Interviewer: The target is bacterial D,D-heptose 1,7-bisphosphate phosphatase: MPRPALLCDRDGTLIHDAHYLRDPAQVRLLPGAVEMLRAFQEAGWALVVVTNQAGIARGLITEAQYDAVRARLDALLAAEGITLDLTLHCPHHPDFTGPCACRKPGTALLDAARDRLDLDLARSVWIGDRWHDIAPAQRFGGRGILIPSEDSPTDEVARAEREAEVAQSRDEIATRVLAE

The starting minibinder is: QRIFVYSSVDDALRDLRRRLGNRYIIENPLVRVRRDGRDLFALIVRDRRGERWIFLMPPSSYDR

Predicted starting complex, target first:
Amino acid sequence: MPRPALLCDRDGTLIHDAHYLRDPAQVRLLPGAVEMLRAFQEAGWALVVVTNQAGIARGLITEAQYDAVRARLDALLAAEGITLDLTLHCPHHPDFTGPCACRKPGTALLDAARDRLDLDLARSVWIGDRWHDIAPAQRFGGRGILIPSEDSPTDEVARAEREAEVAQSRDEIATRVLAE
Amino acid sequence: QRIFVYSSVDDALRDLRRRLGNRYIIENPLVRVRRDGRDLFALIVRDRRGERWIFLMPPSSYDR
Repeated sequence: MPRPALLCDRDGTLIHDAHYLRDPAQVRLLPGAVEMLRAFQEAGWALVVVTNQAGIARGLITEAQYDAVRARLDALLAAEGITLDLTLHCPHHPDFTGPCACRKPGTALLDAARDRLDLDLARSVWIGDRWHDIAPAQRFGGRGILIPSEDSPTDEVARAEREAEVAQSRDEIATRVLAE
Repeated sequence: QRIFVYSSVDDALRDLRRRLGNRYIIENPLVRVRRDGRDLFALIVRDRRGERWIFLMPPSSYDR
């Protein structure tokens, strides 16, 4: 039976946004991220990261540096008993690499995650600090929940208040979703 | 040190390529700094002679 997923952005959602992060030593988990991920994992949800990494298109990050940061995040979570079921990234940006289907809010990585993990996206939840992180939920019949960061534009937070959901903490997301 | 100011990260990167081609090392990709009471991002590169170049831009120019 297909299972729901928690579809997470990485920067500003699970870890502090270090702005084109390429040094594994700079990976820092945000407050509540471990507790939220654990609650969803224990409830049987898939844990999926989908992240735009336009620093690669911009030449600020290499794929090897991205892989090292990914491995560090995986290790920090594993020390807490958490395994991400899938991590996917878009290395593109329209101004540097032209059009692509994978840069959020494009859905190619979500389609790939669904097919690889047999996900029920209509029962799934998208979280992130930008509108493009949660906008795809509407296309799949799922829920988008914005969790603002210092990088969240005020107009995107206002839009999420009108057209989706906004949470003030990662603990609030787990409580709200899993109590239902 | 050479310091340059831009309105966007993309303009800074275009000018970086124009000035240095591929012959630089990105020392810091984008760090938050405070200058003259303003909150800015700094892209810090080192050329092949070891000289530091600093490209400043507003935080609103950041885009993942």

Designer: All structures and binding outcomes here are computed, not measured.

Interviewer: How does the binder fare with L30F+L43W+Y62V?

Designer: It is predicted to bind worse than the start. Phe30 keeps Leu30's loop contacts with target His19 and Tyr20, and Trp43 presses more closely on target Leu60. Val62, however, loses Tyr62's hydrogen bond to target Asp17 and its packing against Asp151. The missing ring and hydroxyl may matter, though no replacement is isolated.

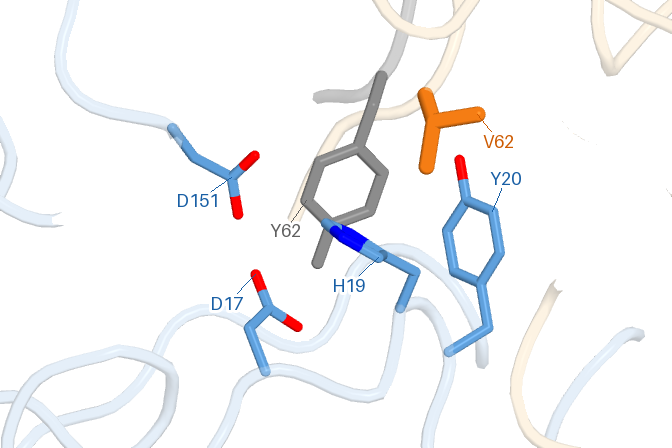
Y62V beside target Asp17, His19, Tyr20 and Asp151, with the old side chain gray, the new one orange and target residues blue. Dashes in these pictures mark polar contacts in a single prediction; only those that persist from model to model count as bonds in the text.

Interviewer: What about V31K, on the third strand?

Designer: This mutant is predicted to bind better and becomes the incumbent. Neither valine nor lysine makes lasting contact with the target, so the contacts leave the gain unexplained.

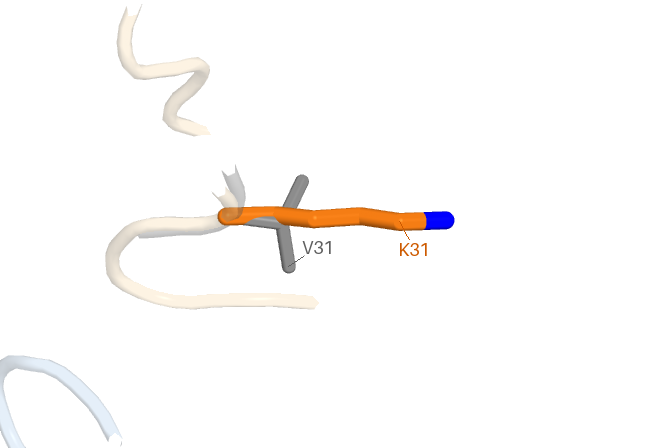
V31K, with no target residue near enough to draw.

Interviewer: And V9F+F41Y?

Designer: Predicted binding is far worse. In the first helix, Val9 only grazes target Tyr20 and Arg58, whereas Phe9 lies against both and Leu60. Tyr41 meets target His19 as Phe41 does. But binder Leu13 loses target Leu60, and binder Pro29 loses Arg22, so the added bulk may displace neighbours.

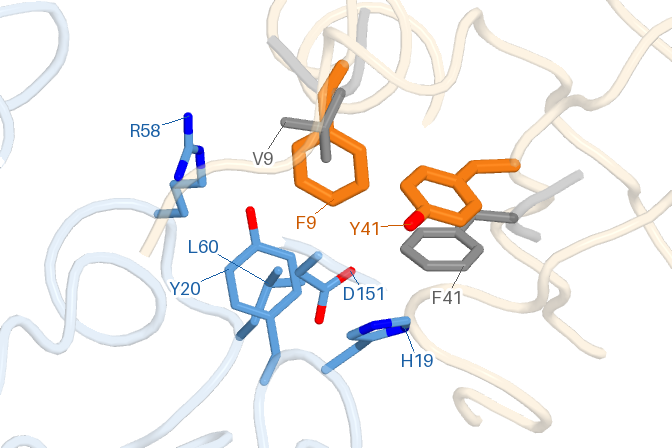
V9F and F41Y with target His19, Tyr20, Arg58, Leu60 and Asp151.

Interviewer: What happens with V9L+L43V+P59K?

Designer: It is predicted to bind better, and all three replacements carry forward. Leu9 settles against target Tyr20 and Arg58, plausibly filling space that valine leaves. Val43, like leucine, just brushes target Leu60, and loop position 59 has no persistent contact either way. Binder Glu27 and Arg64 gain backbone hydrogen bonds to target Arg22 and Gln53, respectively. The credit cannot be divided.

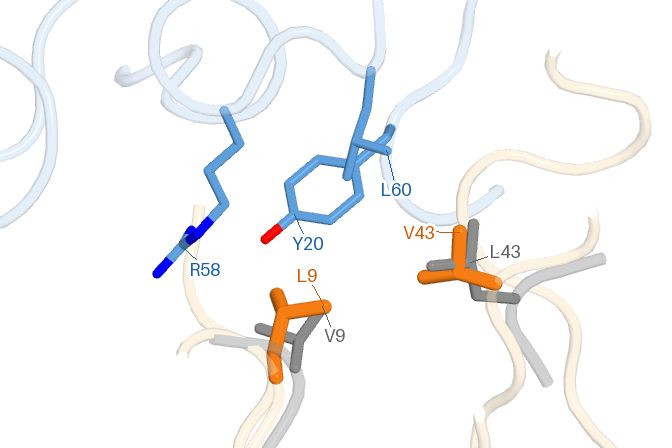
V9L and L43V with target Tyr20, Arg58 and Leu60.

Interviewer: What does M57F do, on the fifth strand?

Designer: The mutant is expected to bind much worse. Neither side chain consistently reaches the target, yet binder Pro29 comes off target Leu60. A rigid ring may fit the binder's fold less well than flexible methionine.

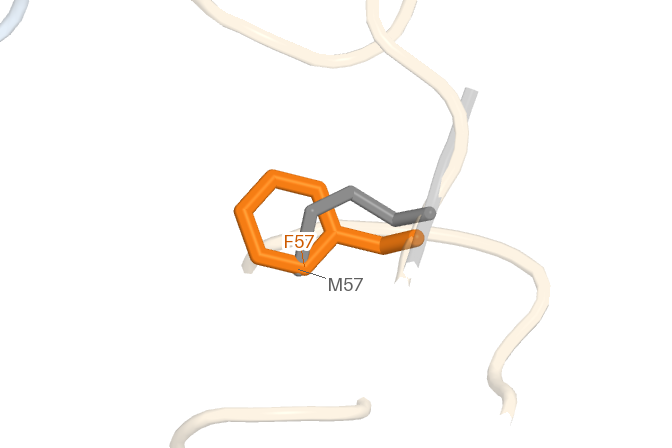
M57F, with no target residue within drawing range.

Interviewer: And its neighbour, L56A?

Designer: That too is predicted to bind far worse. Position 56 has no stable target contact before or after, but binder Tyr62 loses its hydrogen bond and packing with target Asp17, and binder Asp63 its backbone bond to Tyr20. Leucine may help position the binder's tail.

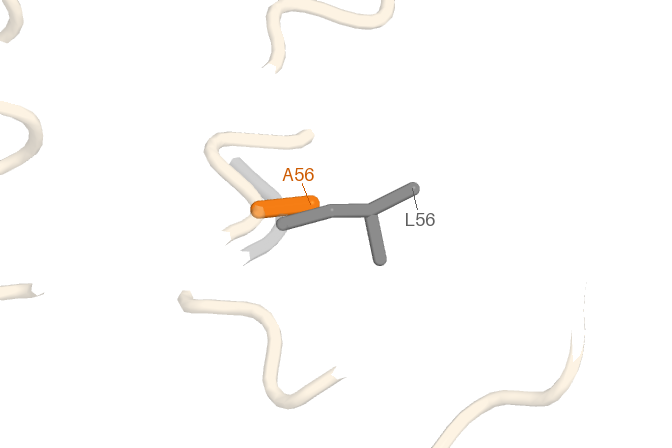
L56A, with no target residue close enough to show.

Interviewer: How about R17Q+P29A+F41L?

Designer: Against the incumbent, predicted binding is much worse. Gln17 gives up the helix contact that Arg17 makes with target Phe96. Ala29 keeps target Leu60 but loses proline's contacts with Tyr20 and Arg22, while Leu41 still meets His19. Binder Ile26 and Glu27 also lose their backbone bonds to target Arg22, perhaps because proline's rigidity holds that stretch in place.

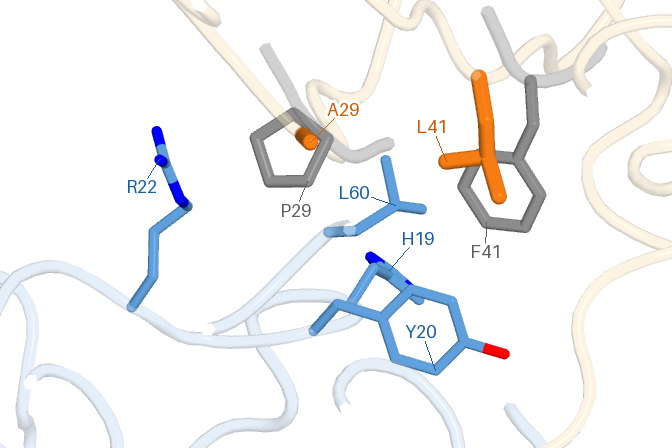
P29A and F41L with target His19, Tyr20, Arg22 and Leu60.

Interviewer: And F41L alone?

Designer: It is predicted to bind worse. From the fourth strand, Phe41 rests on target His19, which Leu41 scarcely reaches. A broad aromatic face probably suits the histidine ring better.

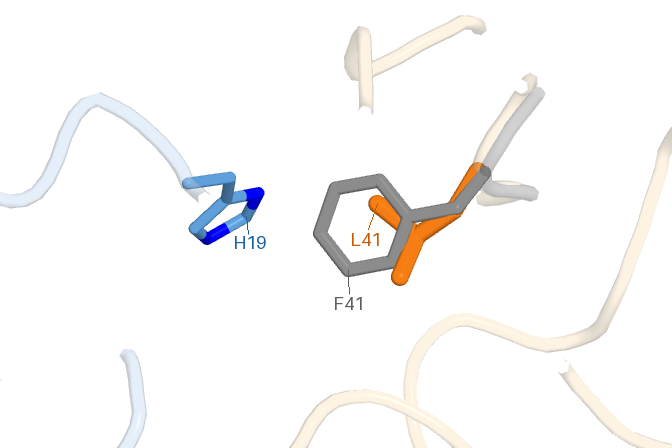
F41L beside target His19.

Interviewer: What comes of L30G+L56A?

Designer: This pair is also predicted to bind worse. Gly30 trades leucine's packing on target His19 and Tyr20 for a light touch on Ala18 and His19, and Ala56 again stays clear of the target. The drop is smaller than with L56A alone, so glycine may partly compensate.

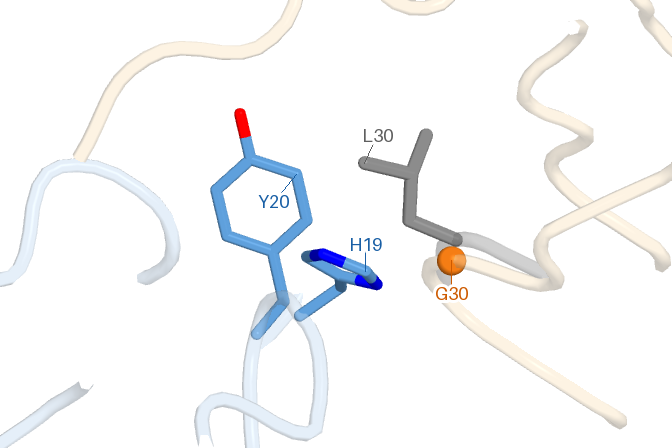
L30G beside target His19 and Tyr20.

Interviewer: And D10N+F41L?

Designer: The prediction is worse binding. Binder Asp10 forms a salt bridge with target Arg58 but sits near the like-charged Asp95. Neutral Asn10 hydrogen-bonds to both and keeps the contact with target Phe96, while Leu41 again only skims His19. F41L already hurts by itself, so swapping the salt bridge for hydrogen bonds brings no evident rescue.

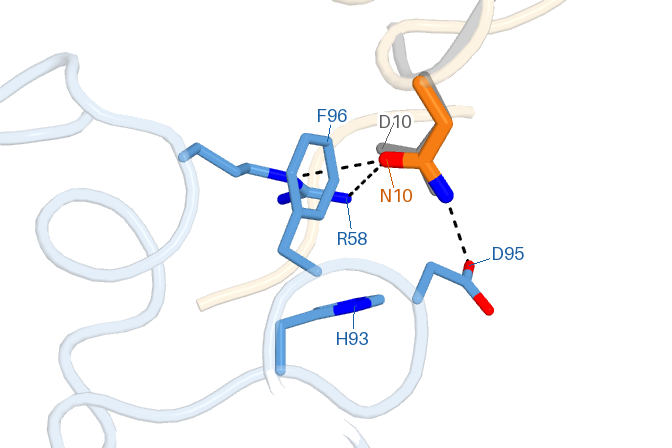
D10N with target Arg58, His93, Asp95 and Phe96.

Interviewer: What about L9E+D10L+N28F?

Designer: It is predicted to bind far worse, with no reliable placement from which to read new contacts. The replacements put a charge where Leu9 meets target Tyr20 and Arg58, remove Asp10's salt bridge, and add a ring where Asn28 grazes target Arg22. Any of these could contribute.

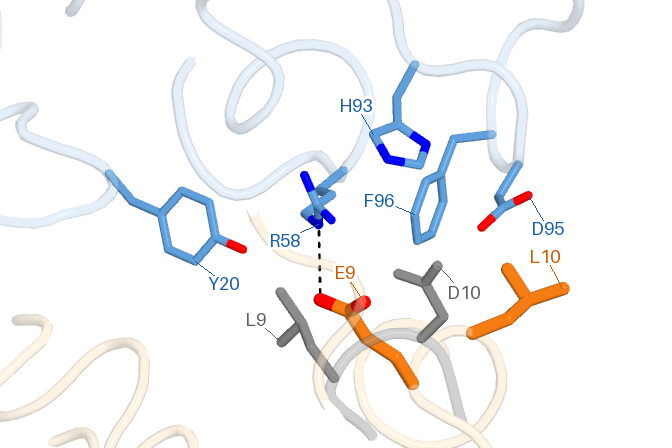
D10L and L9E with target Tyr20, Arg58, His93, Asp95 and Phe96.

Interviewer: How does D10K+L13W do?

Designer: Again, predicted binding is far worse, and the binder's position is uncertain. Lys10 could repel target Arg58, which aspartate attracts. Tryptophan may be too large for the spot where Leu13 nestles among target Arg58, Leu60 and Phe96.

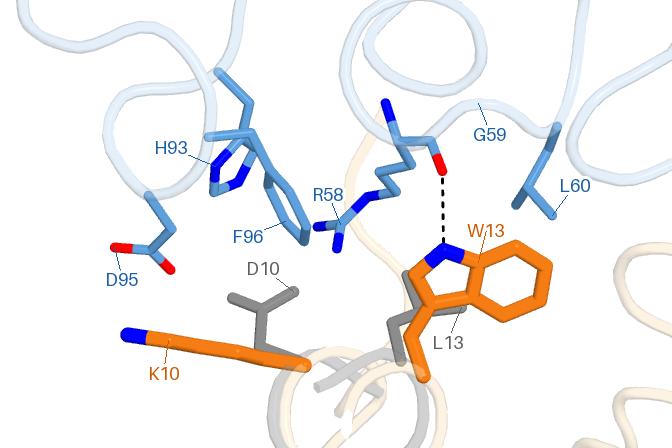
L13W and D10K with target Arg58, Gly59, Leu60, His93, Asp95 and Phe96.

Interviewer: And N28E+L30G?

Designer: This mutant is predicted to bind better and takes over as the incumbent. Glu28, like asparagine, only brushes target Arg22, and Gly30 again sheds leucine's packing. Meanwhile binder Phe41 gains target Tyr20 and binder Lys59 reaches His19, although Asp63 loses its hydrogen bond to target His93. Glycine may let the neighbours settle closer, and glutamate may feel the arginine's charge, but neither is tested alone.

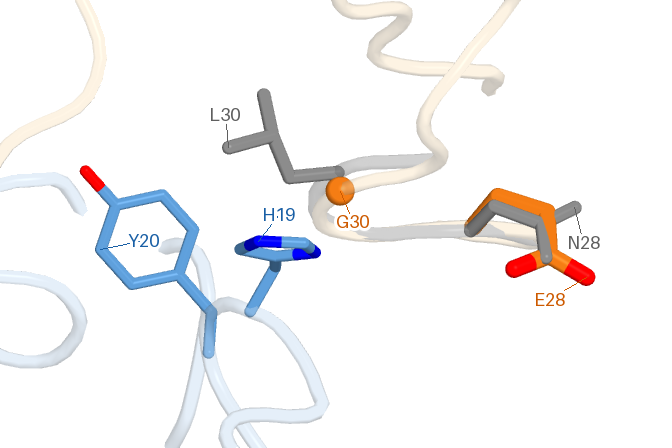
L30G and N28E with target His19 and Tyr20.

Interviewer: What about E27D+Y62I+D63S?

Designer: It is expected to bind much worse. Asp27 preserves the backbone bond to target Arg22. Ile62 keeps target Tyr20 but loses Asp17 and His19. Ser63 retains its backbone bonds and hydrogen-bonds to target Arg58, but cannot replace aspartate's salt bridges to Arg58 and Arg103. The tail's losses are the likelier cause.

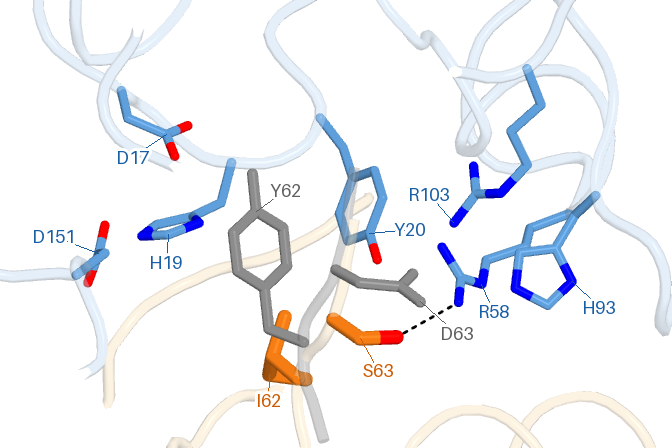
D63S and Y62I with target Asp17, His19, Tyr20, Arg58, His93, Arg103 and Asp151.

Interviewer: And P29F+R64F?

Designer: Far worse binding is predicted, with no dependable arrangement of the complex. In the incumbent, Pro29 fits against target Tyr20, Arg22 and Leu60, and the terminal Arg64 forms salt bridges with target Asp9, Asp17 and Asp129. Phenylalanine offers that acidic pocket no charge, and at position 29 it may distort the loop.

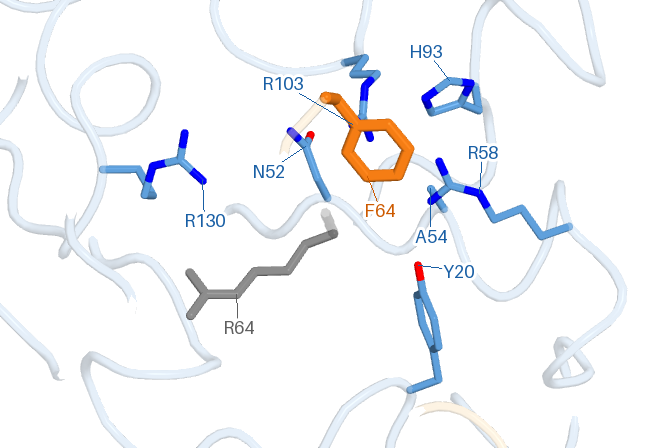
R64F laid onto the incumbent's pose, with target Tyr20, Asn52, Ala54, Arg58, His93, Arg103 and Arg130.

Interviewer: Which design comes out best?

Designer: The one carrying V9L+N28E+L30G+V31K+L43V+P59K, which has a confidently modelled interface and is predicted to bind far better than the start. Its sequence is: QRIFVYSSLDDALRDLRRRLGNRYIIEEPGKRVRRDGRDLFAVIVRDRRGERWIFLMPKSSYDR

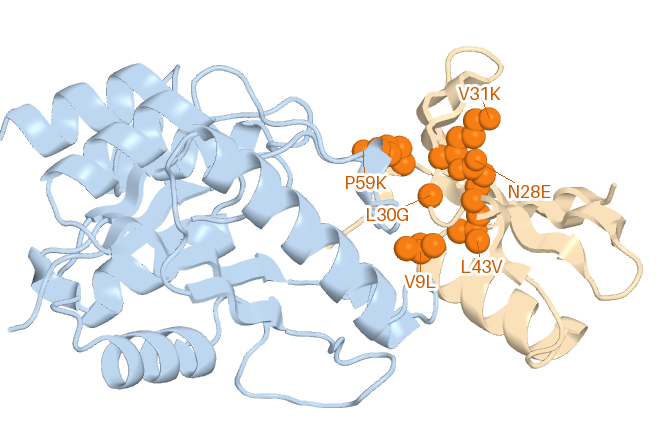
The final complex, with the target pale blue, the binder pale orange and side chains that differ from the start as orange spheres.

Interviewer: So what does this target want from a binder?

Designer: The predictions favor a tail with matching charges: Arg64 among the target's aspartates, Asp63 against its Arg58 and Arg103, and Tyr62 offering a ring and a hydroxyl near its Asp17. On the binder's helix, they favor medium-sized hydrophobic residues at 9 and 13 and retain Asp10 facing target Arg58. Binder Phe41 covers target His19 and Tyr20, while Pro29 and the backbone of Ile26 and Glu27 hold target Arg22. Glycine at 30 works alongside Glu28, and binder Arg32 and Lys59 pair with target Glu150 and Asp151, respectively.

They argue against stripping the tail's charges or tyrosine, crowding the helix with large rings, or trading Phe41 for leucine, though only that last replacement is isolated. They also favor keeping binder Leu56 and Met57, which seem to support the interface without being part of it.